# Tuning a minibinder against an Actinomycetota regulator

The starting design is an 80-residue helical minibinder that lays its second helix across a putative transcriptional regulatory protein from Actinomycetota. Nothing here is measured in a lab: structures and binding outcomes alike are computed.

Target sequence: MLTCETQGAALARLGRALADPNRCRILVAVLDGVSYPGRLADQLGLSRSNVSNHLACLRGCGLVVATYEGRQVRYSLADAHLARALRELVQVVLAVDTAEPCVDEALR

Starting design: MKESEKKILEFFEIAYEDWVEDNKEDGFPADVSSLLNNFDDFAAFVWSDFWEEYPEEIPDDEIDPEEFEEVLYEFLEKKK

Backbone model:
């Protein structure tokens, strides 16, 4: 049975998956239909192994699924609700100057 | 099968070494235990990368993805 605490944990898990800029770029590209690690690497300027590590994180969090298609592996969003939510999230206008770092990013 | 298997095992060594080198600078865990914990994802990477290297040398139907993954898992276990 889902509770407020269970829903909060699910949202926190999603937030951790989205906290990496390159992982977000990969996720948006997958949302736009780019399904293959080689294509993702080429389009985003990332190494193939780095893309694969980010895809592994997304799959482990439940955001994408992998399907073998002959010589290639296709990655797609795991859930239509996620796809709809991401389409809305990328359109959100933040009430701050996004050129300024978040508090958590500023501390090292 | 023996010729294909030998070429596949040689590729596994190269792919593993490249993967470790590529991910050191990116800060991802590159140790064997991490790969085994995320084995399905590493196997998908190696499968795709293998065909980029050998697109015309080995027929598609000669290599079963599940057998490929089993051999790759055993390869990693021996590296522990």
């Amino acid at each position: 049975m889902l509770t407020c605490e269970t829903q909060g944990a699910a949202l926190a898990r999603l937030g951790r998956a989205l906290a990496d800029p390159n992982r977000c770029r990969i996720l948006v590209a997958v949302l736009d239909g780019v399904s293959y690690p080689g294509r993702l690497a080429d389009q985003l300027g990332l190494s193939r192994s780095n893309v694969s590590n980010h895809l592994a994180c997304l799959r482990g969090c439940g955001l994408v699924v992998a399907t073998y298609e002959g010589r290639q592996v296709r990655y797609s969003l795991a859930d239509a609700h996620l796809a709809r939510a991401l389409r809305e999230l990328v359109q959100v206008v933040l009430a701050v100057d996004t050129a300024e770092p978040c508090v958590d990013e500023a501390l090292r | 099968m023996k010729e294909s298997e030998k070429k596949i095992l040689e590729f596994f060594e190269i792919a593993y070494e490249d993967w470790v080198e590529d991910n050191k600078e990116d800060g991802f865990p590159a140790d064997v235990s991490s790969l085994l914990n995320n084995f399905d994802d590493f196997a998908a990477f190696v499968w795709s990368d293998f065909w980029e290297e050998y697109p015309e040398e080995i027929p598609d139907d000669e290599i079963d993805p599940e057998e490929f993954e089993e051999v790759l898992y055993e390869f990693l276990e021996k590296k522990k």

On the binder's first helix, Trp19, Asp22, Asn23 and Asp26 meet a polar patch formed by target Ser49, Asn50 and Asn53. On the second, Ala44, Phe45 and Trp47 supply packing, while Asp41 and Asp49 form salt bridges with target Arg59 and Arg48, respectively. Further along the binder, loop residue Asp60 pairs with target Arg71, and Glu69 on the third helix hydrogen-bonds to target Tyr68.

Each variant is built on, and compared with, the best design so far, called the parent.

## 1. Phe28His

Problem: Is Phe28His likely to hurt the interaction with the target?

Solution: No, it is predicted to help greatly. In the loop after the binder's first helix, Phe28 rests against target Asn53 and His54, whereas histidine makes no lasting contact. Binder Trp19 and Asn38, however, both gain hydrogen bonds to target Asn53. Removing the phenyl ring may give these polar partners better access. This variant becomes the parent.

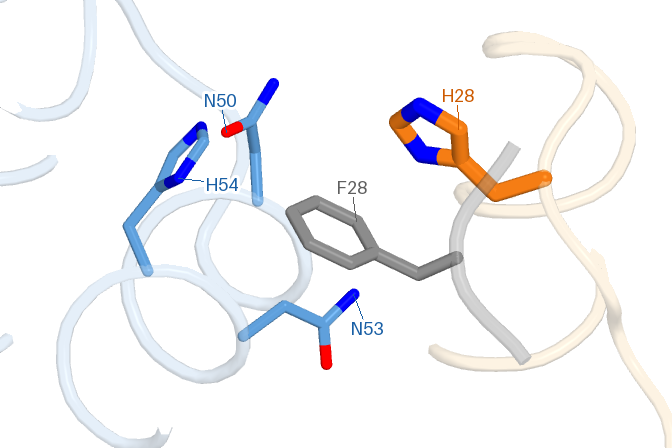
Phe28His beside target Asn50, Asn53 and His54, with the old side chain gray, the new one orange and target residues blue. The close-ups each come from a single predicted structure, whose polar contacts are dashed; only those that persist from model to model count as bonds in the text.

## 2. Trp47Asp

Problem: Should Trp47Asp be considered a gain-of-binding variant?

Solution: No, predicted binding falls sharply. From the binder's second helix, Trp47 lies against target Tyr68, Gly70 and Arg71 and hydrogen-bonds to the Gly70 backbone. With aspartate, the binder cannot be placed reliably. A small carboxylate offers neither the indole's broad face nor its hydrogen-bond donor, which probably explains the loss. Trp47 stays.

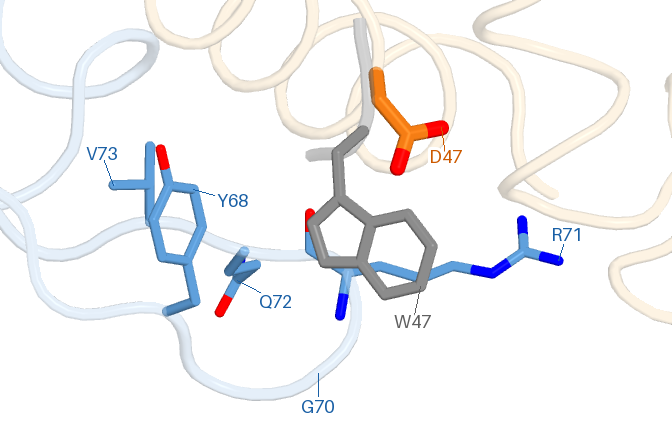
Trp47Asp with target Tyr68, Gly70, Arg71, Gln72 and Val73.

## 3. Asp22Glu/Ser48Glu

Problem: Suppose someone swaps in Asp22Glu/Ser48Glu. Is that an upgrade?

Solution: No, the prediction is more of a wash. Binder Ser48, on the second helix, only grazes the target, while Glu48 reaches target Pro37 and Gln72 and hydrogen-bonds to the backbones of Gly38 and Val73. Binder Glu22 keeps the aspartate's bond to target Ser49 and adds one to its backbone, but Trp19 loses its bond to target Asn53. Gains and costs may cancel, and the parent is unchanged.

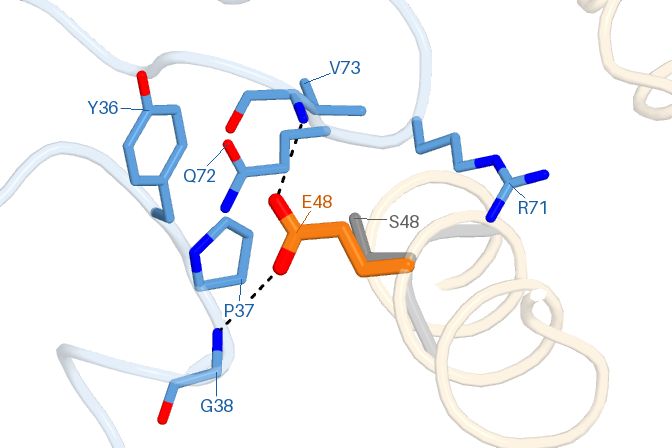
Ser48Glu with target Pro37, Gly38, Gln72 and Val73.

## 4. Asp26Tyr

Problem: How would binding shift if the binder took on Asp26Tyr?

Solution: It is expected to weaken. Asp26, on the binder's first helix, sits at the fringe of target Ser47 and Asn50. Tyrosine settles against that serine, and two hydrogen bonds appear elsewhere as one disappears. These contacts do not explain the decline, and the substitution is dropped.

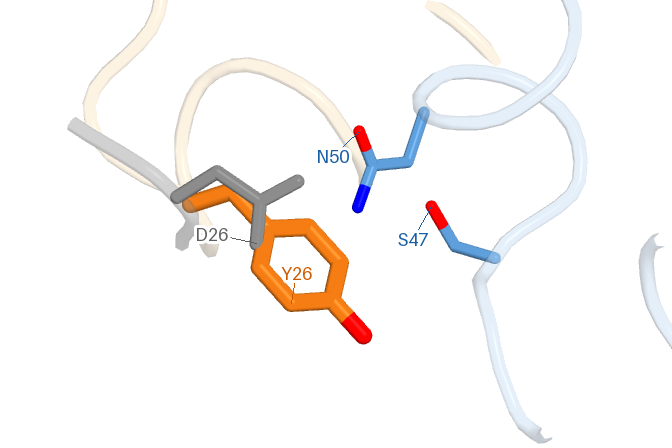
Asp26Tyr with target Ser47 and Asn50.

## 5. Ala44Leu

Problem: What happens to binding with Ala44Leu?

Solution: It gets much weaker in the model. Ala44, in the middle of the binder's second helix, touches target Val73, and leucine additionally reaches Arg59, Ala66 and Tyr68. Yet binder Trp19 loses contact with target Ser49, and binder Asn38 lets go of target Asn53 and Ala56. The extra bulk may prop the helix away from its close fit. The parent keeps alanine.

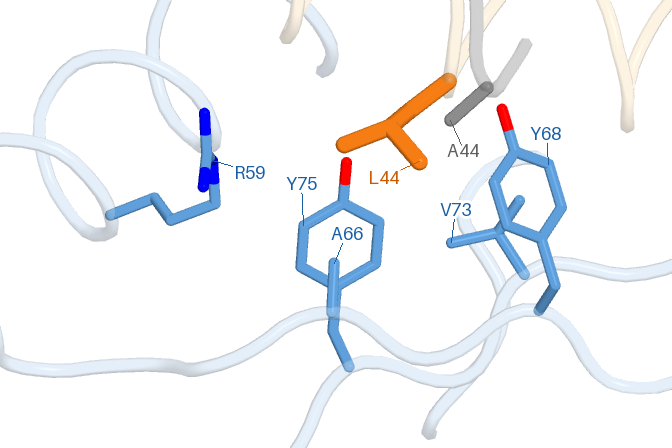
Ala44Leu with target Arg59, Ala66, Tyr68, Val73 and Tyr75.

## 6. Ser48Glu

Problem: How does Ser48Glu rate on its own?

Solution: Beneficial, according to the prediction. Where serine hardly reaches, glutamate again meets target Pro37 and Gln72 and bonds to the backbones of Gly38 and Val73. Its length probably lets the carboxylate accept hydrogen bonds from backbone NH groups. Variant 3 has the same parent, so Asp22Glu appears to offset the benefit there. Ser48Glu is carried forward.

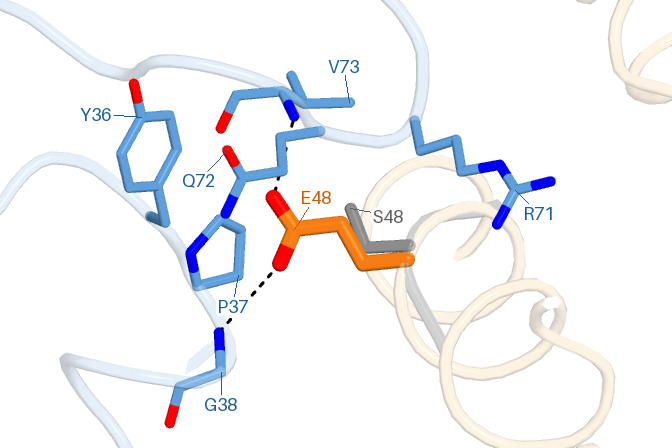
Ser48Glu with target Pro37, Gly38, Gln72 and Val73.

## 7. Ile58Arg

Problem: Is Ile58Arg likely to harm the interaction?

Solution: Yes, modelled binding weakens. Binder loop residue Ile58 just brushes target Arg71, and arginine finds no stable partner. The contacts say little here, though a positive charge near that target arginine could be unfavorable. Ile58 remains.

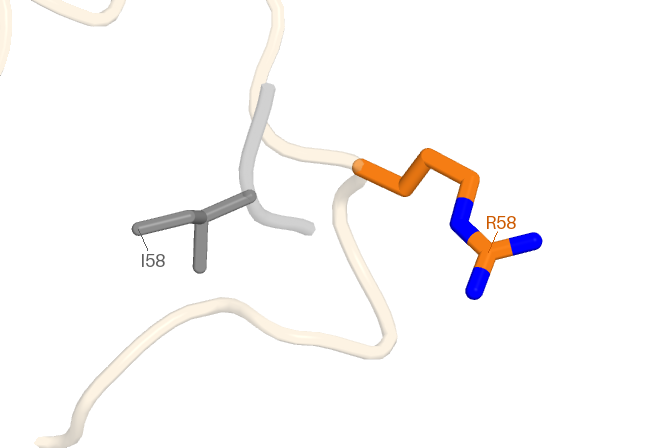
Ile58Arg, with the old binder laid onto the new pose and no target residue close enough to draw.

## 8. Asn38Tyr

Problem: Does Asn38Tyr count as a gain-of-binding variant?

Solution: No, its computed effect is about neutral. On the binder's second helix, Asn38 hydrogen-bonds to target Asn53 and touches Ala56. Tyrosine instead bonds to target Ser49 and leans on Ser52 and Asn53, while the binder's first helix reshuffles its hydrogen bonds. One polar network seems to replace another of similar worth, and the parent stands.

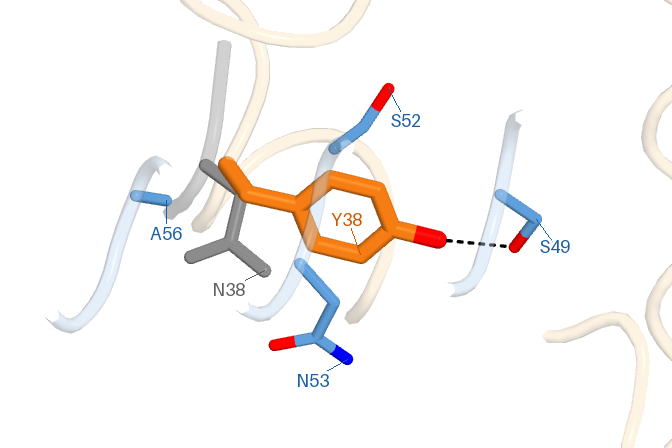
Asn38Tyr with target Ser49, Ser52, Asn53 and Ala56.

## 9. Asp18Glu/Trp19Phe

Problem: Would swapping in Asp18Glu/Trp19Phe be an upgrade?

Solution: No, it is a large predicted downgrade. On the binder's first helix, position 18 goes from marginal contact with target Ser49 to nothing steady, while Phe19 meets that serine as tryptophan does. Along the second helix, contacts shift, and binder Asn38 loses its bond to target Asn53. Neither substitution can be blamed alone, and neither is kept.

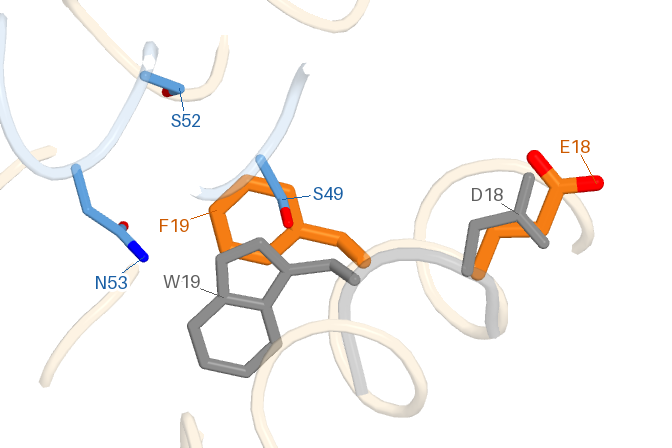
Asp18Glu/Trp19Phe with target Ser49, Ser52 and Asn53.

## 10. Asp60Pro

Problem: Which way would binding move with Asp60Pro?

Solution: It is predicted to weaken. In the binder's loop, Asp60 forms a salt bridge with target Arg71. Proline still touches the arginine but carries no charge. With no other contacts changing, the lost ion pair is the likeliest cause. The parent is retained.

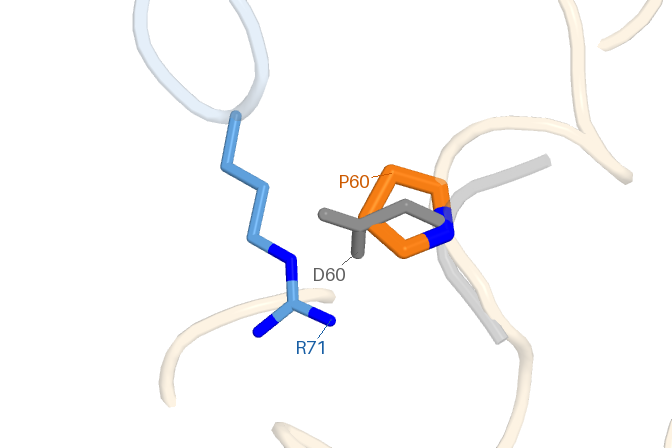
Asp60Pro with target Arg71.

## 11. Ala43Met/Ala44Leu/Glu48Arg

Problem: What happens if we go with Ala43Met/Ala44Leu/Glu48Arg?

Solution: Computed binding gets far weaker. In the parent's second helix, Ala43 skims target Tyr68, Ala44 fits against target Val73 and Tyr75, and Glu48 bonds to the target backbone. The variant has no dependable bound position. It combines a leucine that is already unfavorable alone with a charge reversal and another bulky residue, so their shares cannot be separated. All are discarded.

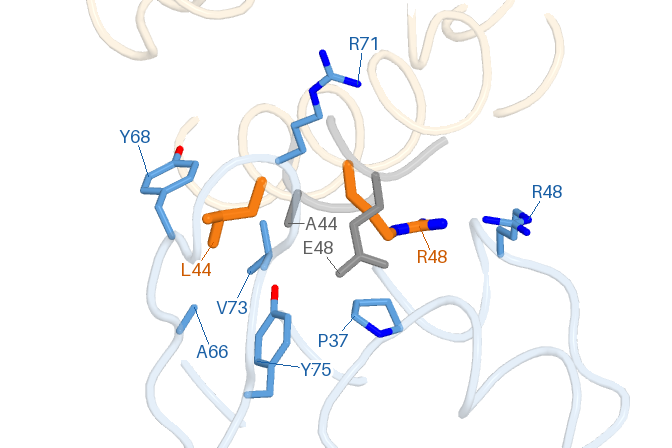
Ala44Leu/Glu48Arg with target Pro37, Arg48, Tyr68, Val73 and Tyr75.

## 12. Trp19Phe/Asp60Glu/Glu69Lys

Problem: How does Trp19Phe/Asp60Glu/Glu69Lys rate as a modification?

Solution: It is predicted to be beneficial. Binder Phe19 touches target Arg48 as well as Ser49. Binder Glu60 preserves the salt bridge to target Arg71, adding a hydrogen bond to its backbone and contact with Gly70. On the third helix, Lys69 keeps the glutamate's packing against target Tyr68 but loses its hydrogen bond.

The longer acid at position 60 is a plausible contributor, though no variant isolates it. Since Trp19Phe also appears in variant 9, its own effect remains unclear. The trio enters the parent.

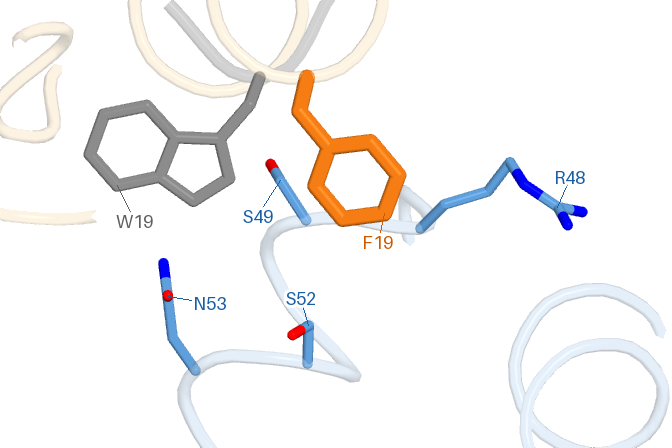
Trp19Phe with target Arg48, Ser49, Ser52 and Asn53.

## 13. Phe19Tyr/Ala44Lys/Glu48His

Problem: Is Phe19Tyr/Ala44Lys/Glu48His likely to hurt binding?

Solution: Yes, severely, in the prediction. The parent sets Phe19 against target Arg48 and Ser49, Ala44 against target Val73 and Tyr75, and Glu48 against the Val73 backbone. No trustworthy pose emerges for the variant. Crowding at binder position 44 and losing the carboxylate at 48 would fit earlier results, but neither is isolated here. The parent carries on.

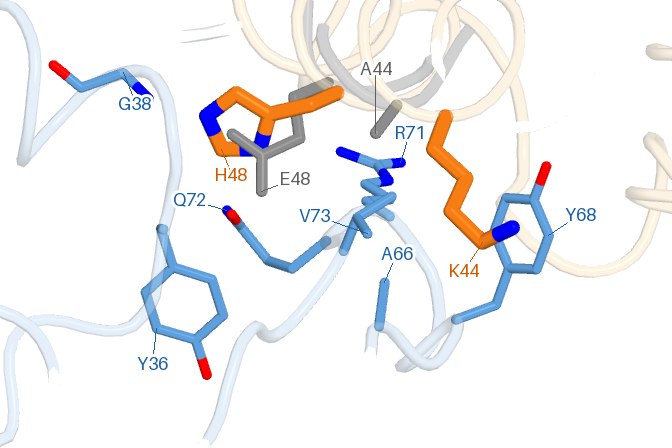
Ala44Lys/Glu48His with target Gly38, Ala66, Tyr68, Gln72 and Val73.

## 14. Glu48Lys

Problem: Should Glu48Lys be considered a gain-of-binding variant?

Solution: No, it brings a large loss in modelled binding. Binder Glu48 contacts target Pro37 and Gln72 and hydrogen-bonds to the Val73 backbone, but with lysine the binder's placement becomes uncertain. Lysine is long too, yet it is positive and cannot accept that bond. This suggests the site needs the carboxylate's chemistry as well as its reach. Glu48 stays.

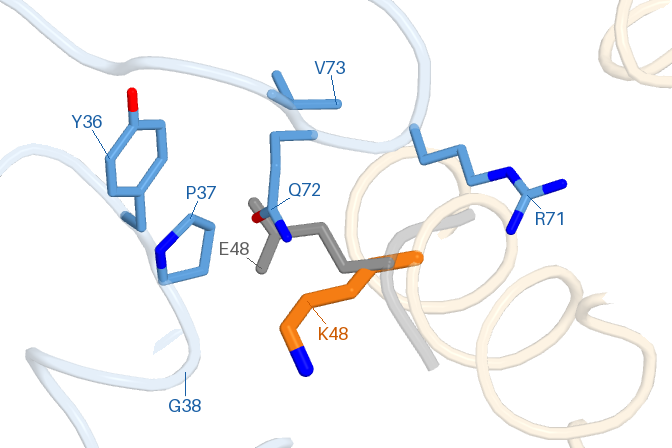
Glu48Lys with target Pro37, Gly38, Gln72 and Val73.

## 15. Asp22Gly/Asp40Glu

Problem: Suppose the binder takes on Asp22Gly/Asp40Glu. Is that an upgrade?

Solution: Yes, a predicted upgrade. Binder Asp22 rests on target Ser47 and Ser49, whereas glycine hydrogen-bonds to Ser49 through its own backbone. The backbone of binder Asn23 now bonds to the same serine, as does binder Asp26, so removing a side chain may let the first helix sit closer.

On the second helix, Glu40 still touches target Arg59 but lacks the aspartate's salt bridge. The credit cannot be divided, and both substitutions go forward.

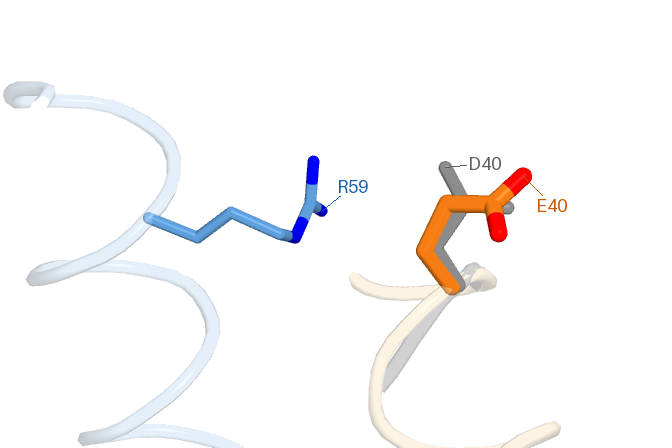
Asp40Glu with target Arg59.

## 16. Phe45Tyr

Problem: How would binding shift with Phe45Tyr?

Solution: It is expected to weaken. From the binder's second helix, Phe45 nestles among target Pro37, Arg48, Val51 and Ser52, and tyrosine retains only the Arg48 contact. The backbones of binder Gly22 and Asn23 also lose their bonds to target Ser49. The added hydroxyl probably fits poorly in this snug, partly nonpolar site. Phe45 is kept.

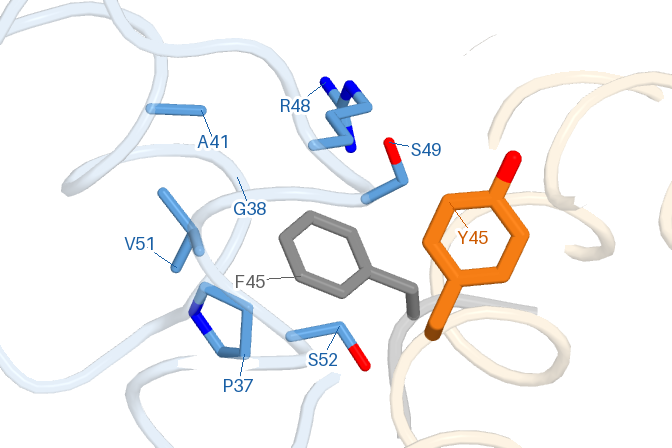
Phe45Tyr with target Pro37, Arg48, Val51 and Ser52.

## What this target wants

The best design overall is variant 15, which carries Trp19Phe/Asp22Gly/Phe28His/Asp40Glu/Ser48Glu/Asp60Glu/Glu69Lys. It is predicted to bind far better than the starting design, with a confidently modelled interface.

Final design: MKESEKKILEFFEIAYEDFVEGNKEDGHPADVSSLLNNFEDFAAFVWEDFWEEYPEEIPEDEIDPEEFKEVLYEFLEKKK

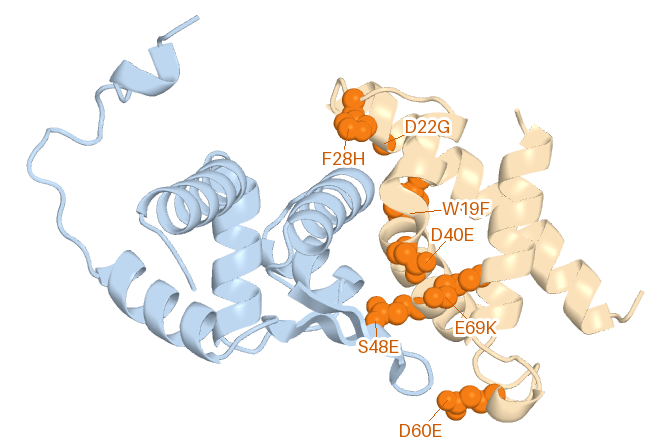
The final complex, with the target pale blue, the binder pale orange and side chains that differ from the start as orange spheres.

The predictions favor an interface built on the binder's second helix. They prefer a small alanine at 44, phenylalanine at 45, tryptophan at 47 for broad packing and a hydrogen bond, and glutamate at 48 to reach the target backbone.

Around this core, the favored design places acids opposite arginines: binder Asp41, Asp49 and Glu60 pair with target Arg59, Arg48 and Arg71, respectively. Binder Gly22, Asn23, Asp26 and Asn38 supply hydrogen bonds to the polar patch around target Ser49 and Asn53, and histidine is preferred to phenylalanine at binder position 28. The substitutions at 19, 22, 40, 60 and 69 have support only in combination.

In the binder, the predictions argue against bulk at 44, a ring hydroxyl at 45, a small acid at 47, positive charge at 48 or 58, tyrosine at 26 and proline in place of the acid at 60.